User: The target is the TRAM domain of RimO, the ribosomal protein uS12 methylthiotransferase from Ralstonia nicotianae.

Target sequence: QRKVGKTLRVLVDEVNQDGGIGRSSADAPEIDGLVYIAPPSKPYKRYKAGDFVSVKITGADGHDLWGEV

Starting antibody Fv, numbered sequentially along each chain: VH: QVQLQESGGGLVQPRGSLKLSCAASGFTFSSYSMNWVRQAPGKGLEWVARINSPSYDYATYYADSVRDRFTISRDDSQSMLYLQMNNLKTEDTGIYYCVRFWFNGAKSYWGQGTTLTVSS VL: DIQLTQSPSSLAVSAGEKVTMNCKSSQNLFYEKIGRYLLAWYRQKPGQSPKLLIYWASNRSSGVPDRFTGSGSGTDFTLTISSVQAEDLAVYYCKQDLSDPTFGGGTKLEIK

Predicted structure:
């Protein structure tokens, strides 16, 4: 997909032991699906609901994207 | 690439013990919950246990069929997952898979399995 | 525990035919936080580890052919193979992820 390899600002909606979910900021209004975020690889990369994080997009499936911080 | 390799299976008498191992590579092992899933001969799949990452305090969860007999553990410095199995029953016979689930089931990575046979 | 019941337990079809198999859950599998049904379909070919085909009821996993379609909602889910090929000989399992995972008993597909 055209977004793979790019970094998006993501508002984190929920987090659990398998990672997080969020939605892109207004900077990418064409994104109408969810962004799935890998679990943090390091403690300082930990994120929580309500955070804005920079997510490098590593995959896409339909309207949804996924990536890592 | 994500790779998971199980080992340690074998033939054990009932009420015996055995420890399974799973060597992981190709990903940051310490970031993920890890699971064991088993399959009895000619039967379906049964989830056995999960251990969460350090970020979730290594919390452990077990299927009722194995609770108090099996202990899941991990060594993040060696990227190893373990399953200590005690008081084994013939019903525990099967192939044991090391599995990483991610994104609420959106991805899964499976090892090739190791076989446990519990027979008198 | 959330129980999954698959039907039929087995079936045999000719290559090129359409196949439909079902999975029924004891509980609604809707996960409000992501707005998806947490139901997956796996294929296990003889002698191989299971492979994820469909996640969240209807999303095809990467590399899965278009002939595989997942559908359904609530407690009732369907896997459809639009034109069965010889390589589709396998047992198919549904799995739920709303709680600690549980699997259906499987549907064995044979090619006549």
């Amino acid at each position: 997909q055209r977004k793979v390899g790019k970094t998006l600002r993501v508002l984190v909606d929920e987090v659990n032991q398998d990672g997080g979910i969020g939605r892109s900021s207004a900077d990418a209004p064409e994104i109408d699906g969810l962004v799935y975020i890998a679990p943090p690889s390091k403690p300082y990369k930990r994120y929580k609901a309500g955070d804005f994080v920079s997510v490098k997009i590593t995959g896409a499936d339909g309207h949804d994207l996924w990536g890592e911080v | 690439q994500v790779q998971l390799q199980e080992s340690g299976g074998g033939l054990v008498q009932p009420r015996g013990s055995l420890k399974l191992s799973c060597a992981a590579s190709g990903f940051t092992f310490s970031s993920y919950s890890m699971n064991w899933v088993r399959q009895a001969p000619g039967k379906g799949l049964e989830w056995v246990a999960r251990i969460n990452s350090p970020s979730y305090d290594y919390a452990t969860y077990y299927a009722d069929s194995v609770r108090d007999r099996f202990t899941i553990s991990r060594d993040d410095s060696q990227s190893m997952l373990y399953l200590q199995m005690n008081n084994l029953k013939t019903e525990d016979t099967g192939i044991y898979y090391c599995v990483r689930f991610w994104f609420n089931g959106a991805k899964s990575y499976w090892g090739q399995g190791t076989t446990l046979t519990v027979s008198s | 525990d959330i129980q999954l019941t698959q039907s039929p337990s087995s079936l045999a079809v000719s290559a090129g035919e359409k196949v439909t198999m079902n999975c029924k859950s004891s509980q609604n599998l809707f996960y409000e936080k992501i707005g998806r049904y947490l139901l997956a379909w796996y294929r296990q070919k003889p002698g191989q580890s299971p492979k994820l085909l469909i996640y969240w009821a209807s999303n095809r996993s990467s590399g899965v052919p278009d002939r595989f379609t997942g559908s359904g909602s609530g407690t009732d889910f369907t896997l459809t193979i639009s034109s069965v090929q010889a390589e589709d000989l396998a047992v198919y399992y549904c799995k739920q992820d709303l709680s600690d995972p549980t699997f259906g008993g499987g549907t064995k597909l044979e090619i006549k």

Advisor: All structures and binding outcomes here are computed predictions, not measurements.

User: What does heavy-chain p.Phe101Met do?

Advisor: The candidate ranks about level with the starting design, which remains the current lead. This CDR-H3 position only grazes the target's Asp18, whether as an aromatic ring or a flexible methionine. Heavy-chain Phe103 picks up contact with target Asp18, and heavy-chain Ala106 with target Trp66, to no clear benefit.

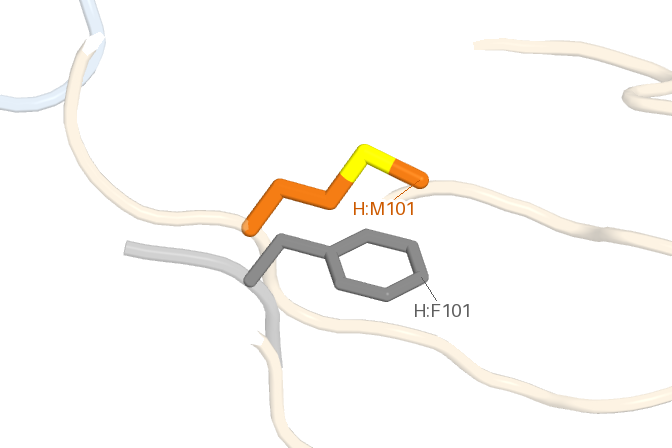
Heavy-chain p.Phe101Met, with no target residue near enough to draw; close-ups show old side chains in gray, new ones in orange and target residues in blue. In every panel, a dashed line is a polar contact in that particular model; the discussion ignores those that don't recur across predictions.

User: And heavy-chain p.Asn104Arg, in the same loop?

Advisor: It ranks higher and becomes the current lead. Asparagine brushes target Asn16 and Asp18, and arginine only Asn16, so direct contact does not explain the gain. Shifts nearby may: heavy-chain Ser33 now hydrogen-bonds to the backbone of target Gln17, and heavy-chain Arg50 rests against that glutamine. A hydrogen bond to the target's Asp18 backbone passes from heavy-chain Trp102 to the backbone of heavy-chain Phe103.

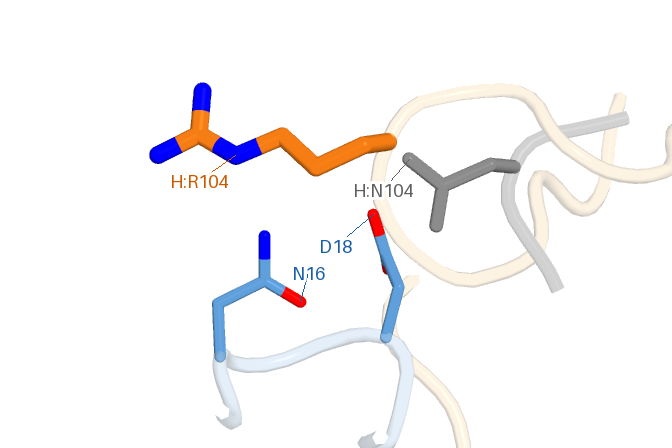
Heavy-chain p.Asn104Arg beside target Asn16 and Asp18.

User: What about heavy-chain p.Phe103Ile?

Advisor: This candidate ranks higher and takes over as the current lead. Phenylalanine lies along target Glu14, Val15, Asn16, Gly19, Gly20 and Ile21. Isoleucine covers the same stretch, with close contact to Asp18 replacing the backbone hydrogen bond. Next door, heavy-chain Arg104 now forms a salt bridge with target Glu14. The compact, branched side chain may fit this glycine-rich surface while letting the arginine reach its partner.

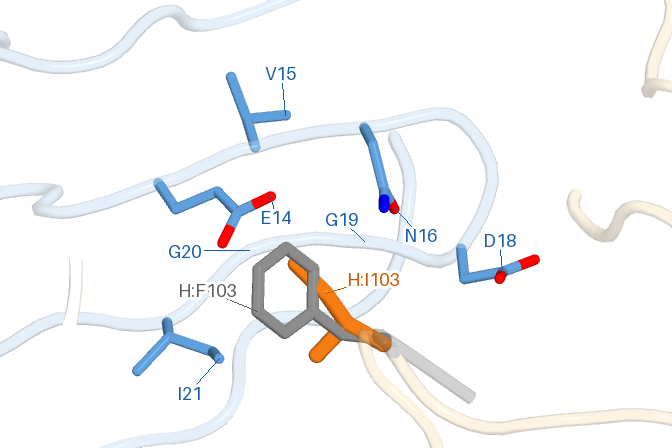
Heavy-chain p.Phe103Ile with target Glu14, Val15, Asn16, Asp18, Gly19, Gly20 and Ile21.

User: How does light-chain p.Ile34Asn fare?

Advisor: It ranks lower and is dropped. The CDR-L1 isoleucine sits against target Ile21, whereas asparagine leaves it and only skims target Leu34 and Tyr36. A polar amide is probably a poor substitute in this hydrophobic pairing. Heavy-chain Ser33 also trades its hydrogen bond to target Gln17 for one to Asp18.

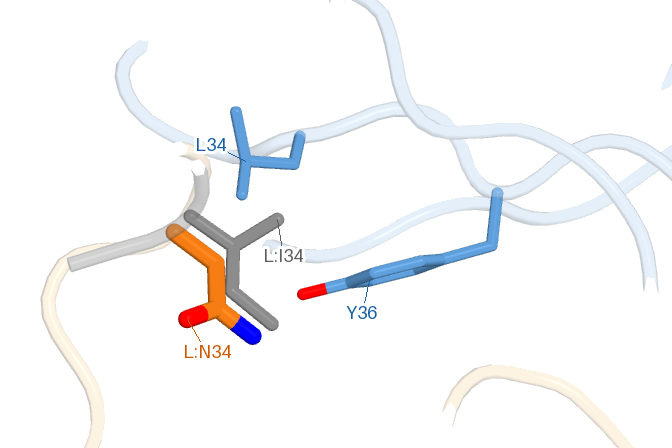
Light-chain p.Ile34Asn near target Leu34 and Tyr36, with the old binder laid onto the new pose.

User: Suppose heavy-chain p.Tyr56Trp comes together with light-chain p.Tyr55Asn?

Advisor: The pair ranks higher, and both changes enter the current lead. In CDR-H2, tryptophan keeps tyrosine's contacts with target Asn16 and Gln17, but gives up Arg46 and the hydrogen bond to the Asn16 backbone. The light-chain framework position is marginal either way: tyrosine grazes target Tyr36 and Asp64, asparagine just Tyr36. Heavy-chain Arg104 gains contact with target Ile21, while heavy-chain Ile103 loses target Val15. The broader indole may cover the target loop better, but neither change can be credited alone.

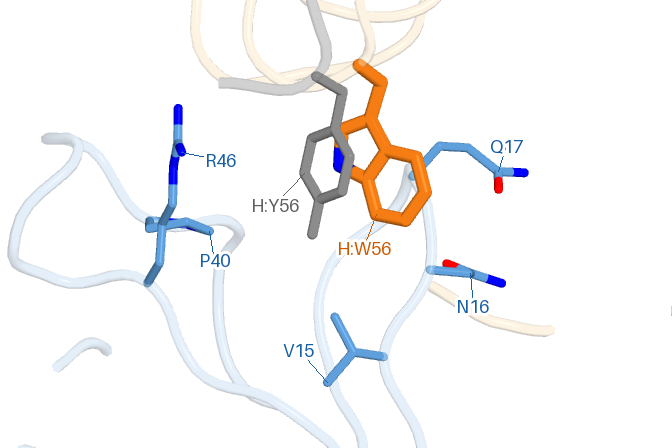
Heavy-chain p.Tyr56Trp with target Val15, Asn16, Gln17, Pro40 and Arg46.

User: Does light-chain p.Lys33Arg make a difference?

Advisor: The ranking is essentially unchanged, so lysine stays. In CDR-L1 it touches target Glu14, and arginine reaches Asp13 as well. Either positive side chain appears to suit this acidic edge.

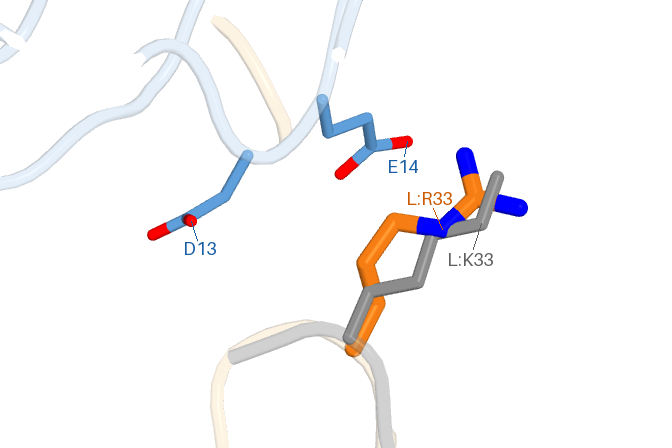
Light-chain p.Lys33Arg beside target Asp13 and Glu14.

User: What if light-chain p.Lys33Arg is combined with light-chain p.Ser62Glu?

Advisor: That ties with the current lead, and neither change is kept. The arginine again spans target Asp13 and Glu14. In CDR-L2, serine nestles against target Asp61 and hydrogen-bonds to it through both side chain and backbone; glutamate keeps only the backbone bond. Since the arginine alone is neutral, serine's hydroxyl seems dispensable.

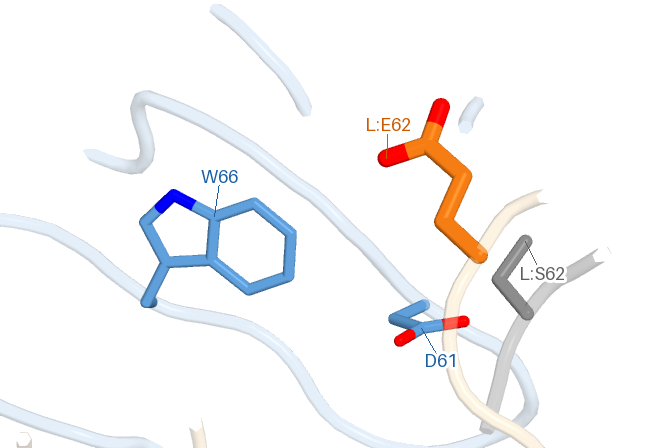
Light-chain p.Ser62Glu near target Asp61 and Trp66.

User: What happens with heavy-chain p.Arg104Trp plus p.Lys107Leu?

Advisor: The candidate ranks far lower and is set aside. Tryptophan spreads over target Glu14, Val15, Asn16 and Ile21, but cannot replace arginine's salt bridge to Glu14. Lys107, also in CDR-H3, pairs with target Asp61 and leans on Trp66, while leucine holds no lasting contact. Heavy-chain Ser33 also loses its bond to target Gln17. Removing the charge pairs is a plausible cause, though the two changes cannot be separated.

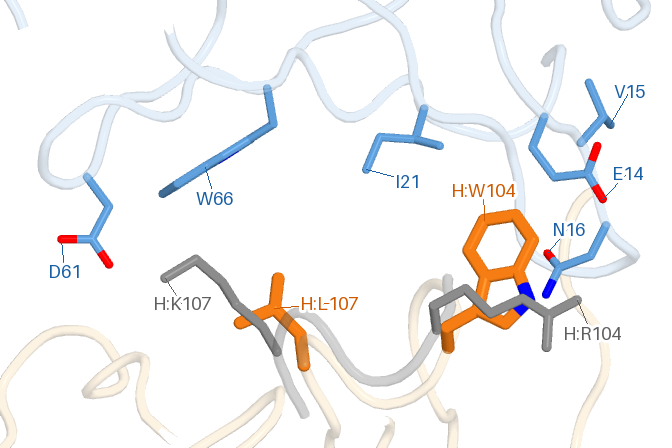
Heavy-chain p.Arg104Trp and p.Lys107Leu with target Glu14, Val15, Asn16, Ile21, Asp61 and Trp66.

User: And heavy-chain p.Ser33His?

Advisor: It ranks far lower, so serine remains. This small CDR-H1 residue tucks against target Gln17 and hydrogen-bonds to its backbone. With histidine, the complex has no reliably predicted arrangement, so its contacts cannot be read. A ring may simply be too large here.

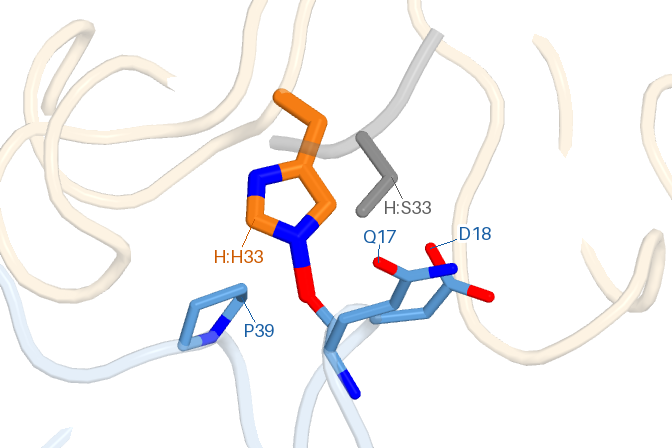
Heavy-chain p.Ser33His with target Gln17, Asp18 and Pro39.

User: Where does heavy-chain p.Ile103Arg land?

Advisor: Far lower in the ranking, leaving the current lead in place. Isoleucine's broad contact between target Glu14 and Ile21 gives way to a backbone hydrogen bond with Asp18. Heavy-chain Arg50 lets go of target Gln17, and light-chain Trp56 of target Ile21. Despite the acidic residues nearby, this spot seems to favor a nonpolar side chain over a long, charged one.

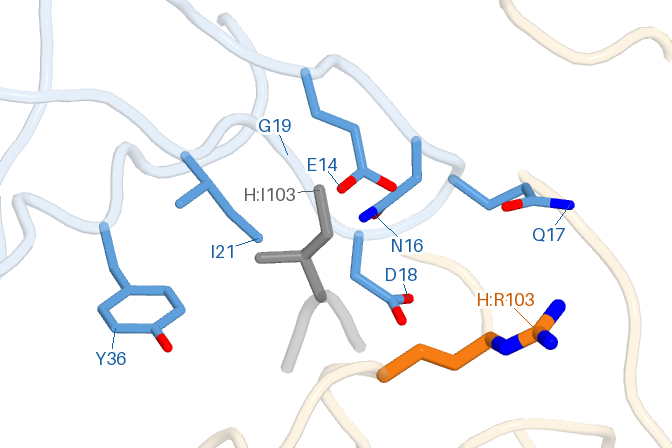
Heavy-chain p.Ile103Arg with target Glu14, Asn16, Gln17, Asp18, Gly19, Ile21 and Tyr36.

User: How about heavy-chain p.Ser33Tyr with p.Ile103Leu?

Advisor: Together they rank far lower and are discarded. The binder shifts on the target. Tyrosine touches target Gln17 and Asp18, hydrogen-bonding to Asp18 in place of serine's bond to the Gln17 backbone. Leucine leaves isoleucine's seat for target Tyr36 and Trp66, with a backbone bond to Asp18. Heavy-chain Arg50 and Asn52 both lose target Gln17. Crowding at position 33 would fit the histidine result, but leucine's share is unknown.

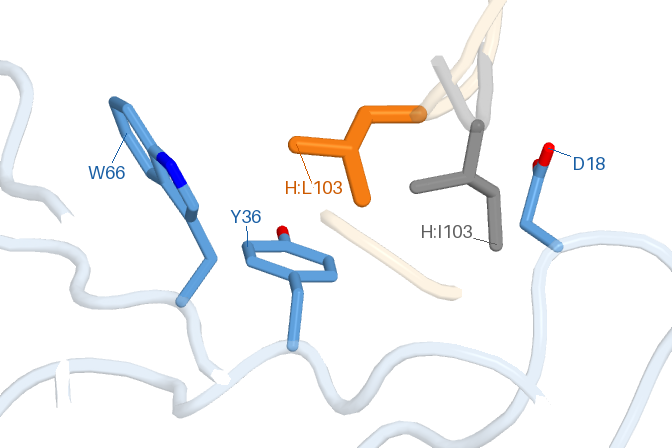
Heavy-chain p.Ile103Leu with target Asp18, Tyr36 and Trp66, the old binder laid onto the new pose.

User: What does light-chain p.Asn55Leu bring?

Advisor: No real movement in rank, and asparagine is retained. Both residues only brush target Tyr36, so polarity seems to matter little at this framework position.

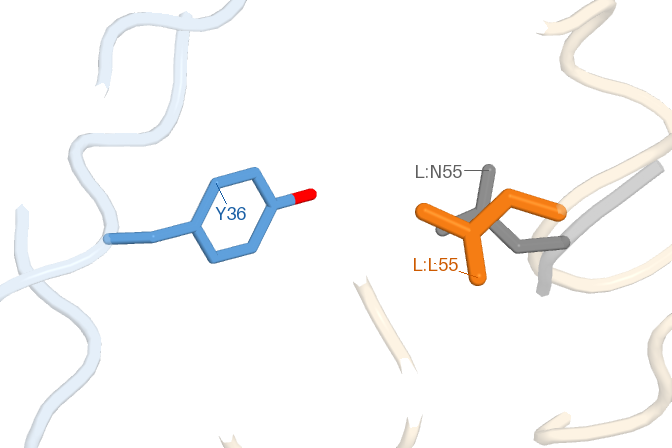
Light-chain p.Asn55Leu near target Tyr36.

User: And heavy-chain p.Trp102Lys alongside light-chain p.Arg36Val?

Advisor: This combination ranks lower and is not adopted. The CDR-H3 tryptophan lies against target Tyr36 and Trp66, while lysine makes only glancing contact with Asp18 and Trp66. In CDR-L1, arginine grazes target Leu34 and valine has no consistent partner. Heavy-chain Lys107 also loses target Trp66. The lost aromatic packing is the likelier cause, although neither change appears alone.

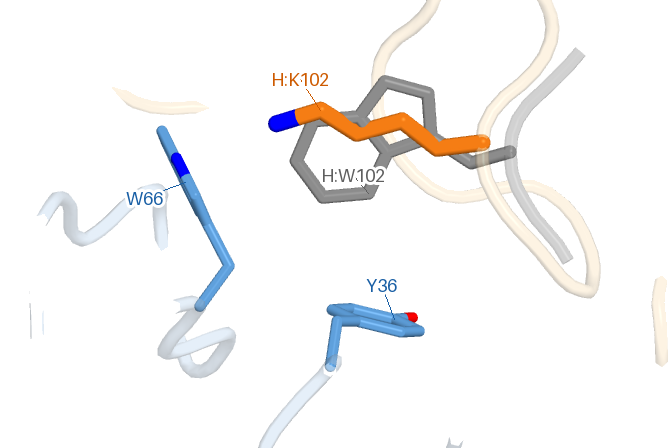
Heavy-chain p.Trp102Lys with target Tyr36 and Trp66.

User: What comes of heavy-chain p.Ile103Pro?

Advisor: It ranks on a par with the current lead, which keeps isoleucine. Proline holds target Asp18, Gly19, Gly20 and Ile21 but gives up Glu14 and Asn16. New contacts may compensate: heavy-chain Trp56 meets target Val15, and light-chain Trp56 hydrogen-bonds to target Tyr36. A compact, nonpolar residue covering the glycines and Ile21 appears sufficient.

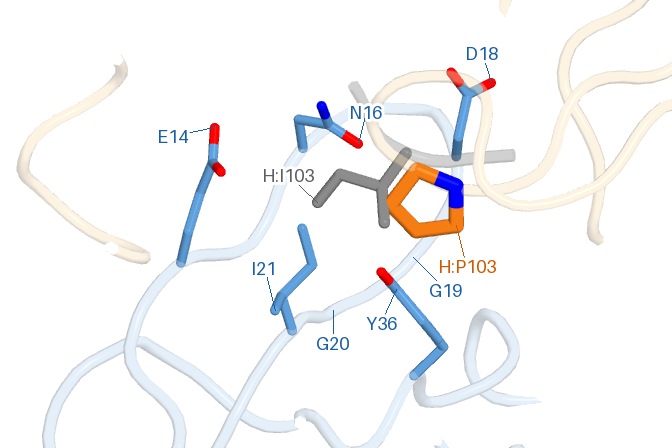
Heavy-chain p.Ile103Pro with target Glu14, Asn16, Asp18, Gly19, Gly20, Ile21 and Tyr36.

User: What about light-chain p.Ser61Ile?

Advisor: The ranking holds steady, and serine stays. Either residue at this CDR-L2 position only skims target Asp61, so the added hydrophobic bulk probably finds nothing to bury against.

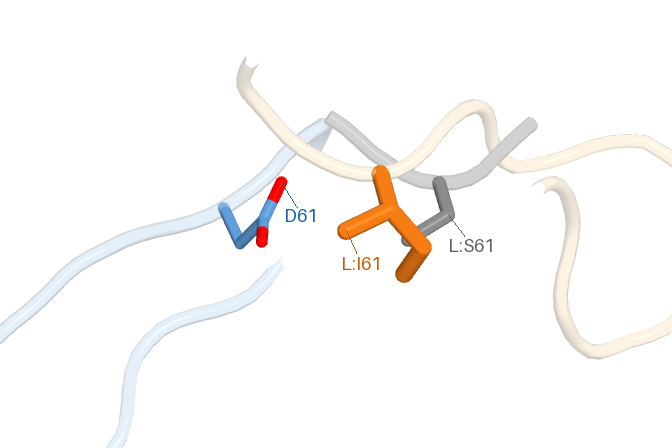
Light-chain p.Ser61Ile near target Asp61.

User: How do heavy-chain p.Ile103Phe and p.Arg104Ser do together?

Advisor: They rank far lower, and the current lead stands. Phenylalanine covers target Asp18 through Ile21 and reaches Tyr36, but leaves Glu14 and Asn16. Serine just brushes target Asp18, losing arginine's salt bridge to Glu14 and its contact with Ile21. The earlier comparison favors isoleucine over phenylalanine, and the missing charge probably adds to the drop, though its share is not isolated.

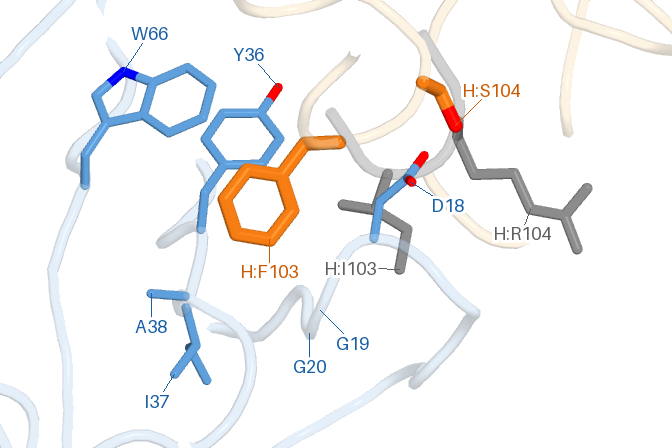
Heavy-chain p.Ile103Phe and p.Arg104Ser with target Asp18, Gly19, Gly20, Tyr36, Ile37, Ala38 and Trp66.

User: Which design is best overall?

Advisor: The current lead, carrying heavy-chain p.Tyr56Trp, p.Phe103Ile and p.Asn104Arg with light-chain p.Tyr55Asn. It ranks far higher than the starting design, and its interface is predicted with moderate confidence.

Its sequence: VH: QVQLQESGGGLVQPRGSLKLSCAASGFTFSSYSMNWVRQAPGKGLEWVARINSPSWDYATYYADSVRDRFTISRDDSQSMLYLQMNNLKTEDTGIYYCVRFWIRGAKSYWGQGTTLTVSS VL: DIQLTQSPSSLAVSAGEKVTMNCKSSQNLFYEKIGRYLLAWYRQKPGQSPKLLINWASNRSSGVPDRFTGSGSGTDFTLTISSVQAEDLAVYYCKQDLSDPTFGGGTKLEIK

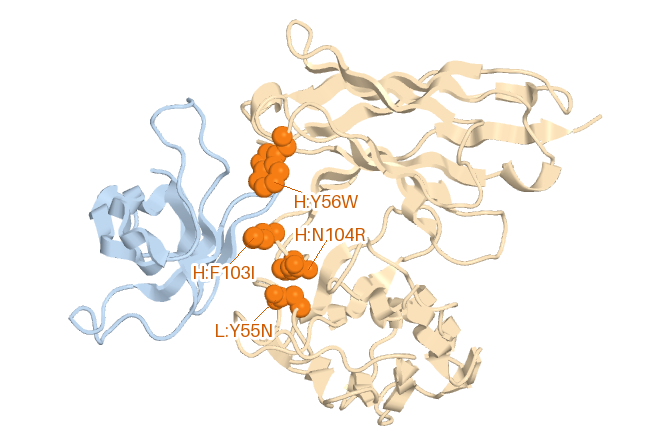
The whole final complex, with the target pale blue, the binder pale orange and side chains that differ from the start as orange spheres.

User: So what does this target want from a binder?

Advisor: The predictions favor a compact, nonpolar residue at heavy-chain 103, isoleucine or proline, over target Gly19, Gly20 and Ile21. Positive charges flank it, with heavy-chain Arg104 facing target Glu14 and heavy-chain Lys107 facing target Asp61, though the lysine's value is inferred only from a paired change.

The target's Asn16 and Gln17 are held by a small heavy-chain Ser33, along with heavy-chain Arg50, Asn52 and an aromatic residue at 56. Its hydrophobic face appears to want matching side chains: heavy-chain Trp102 against target Tyr36 and Trp66, light-chain Ile34 against target Ile21, and light-chain Trp56 across target Ile21, Leu34 and Tyr36.

The predictions argue against rings at heavy-chain 33, arginine at heavy-chain 103, a polar residue at light-chain 34, and combinations that remove the salt bridges or heavy-chain Trp102. The substitutions tried at heavy-chain 101 and light-chain 33, 61 and 62, like leucine for asparagine at light-chain 55, make little predicted difference.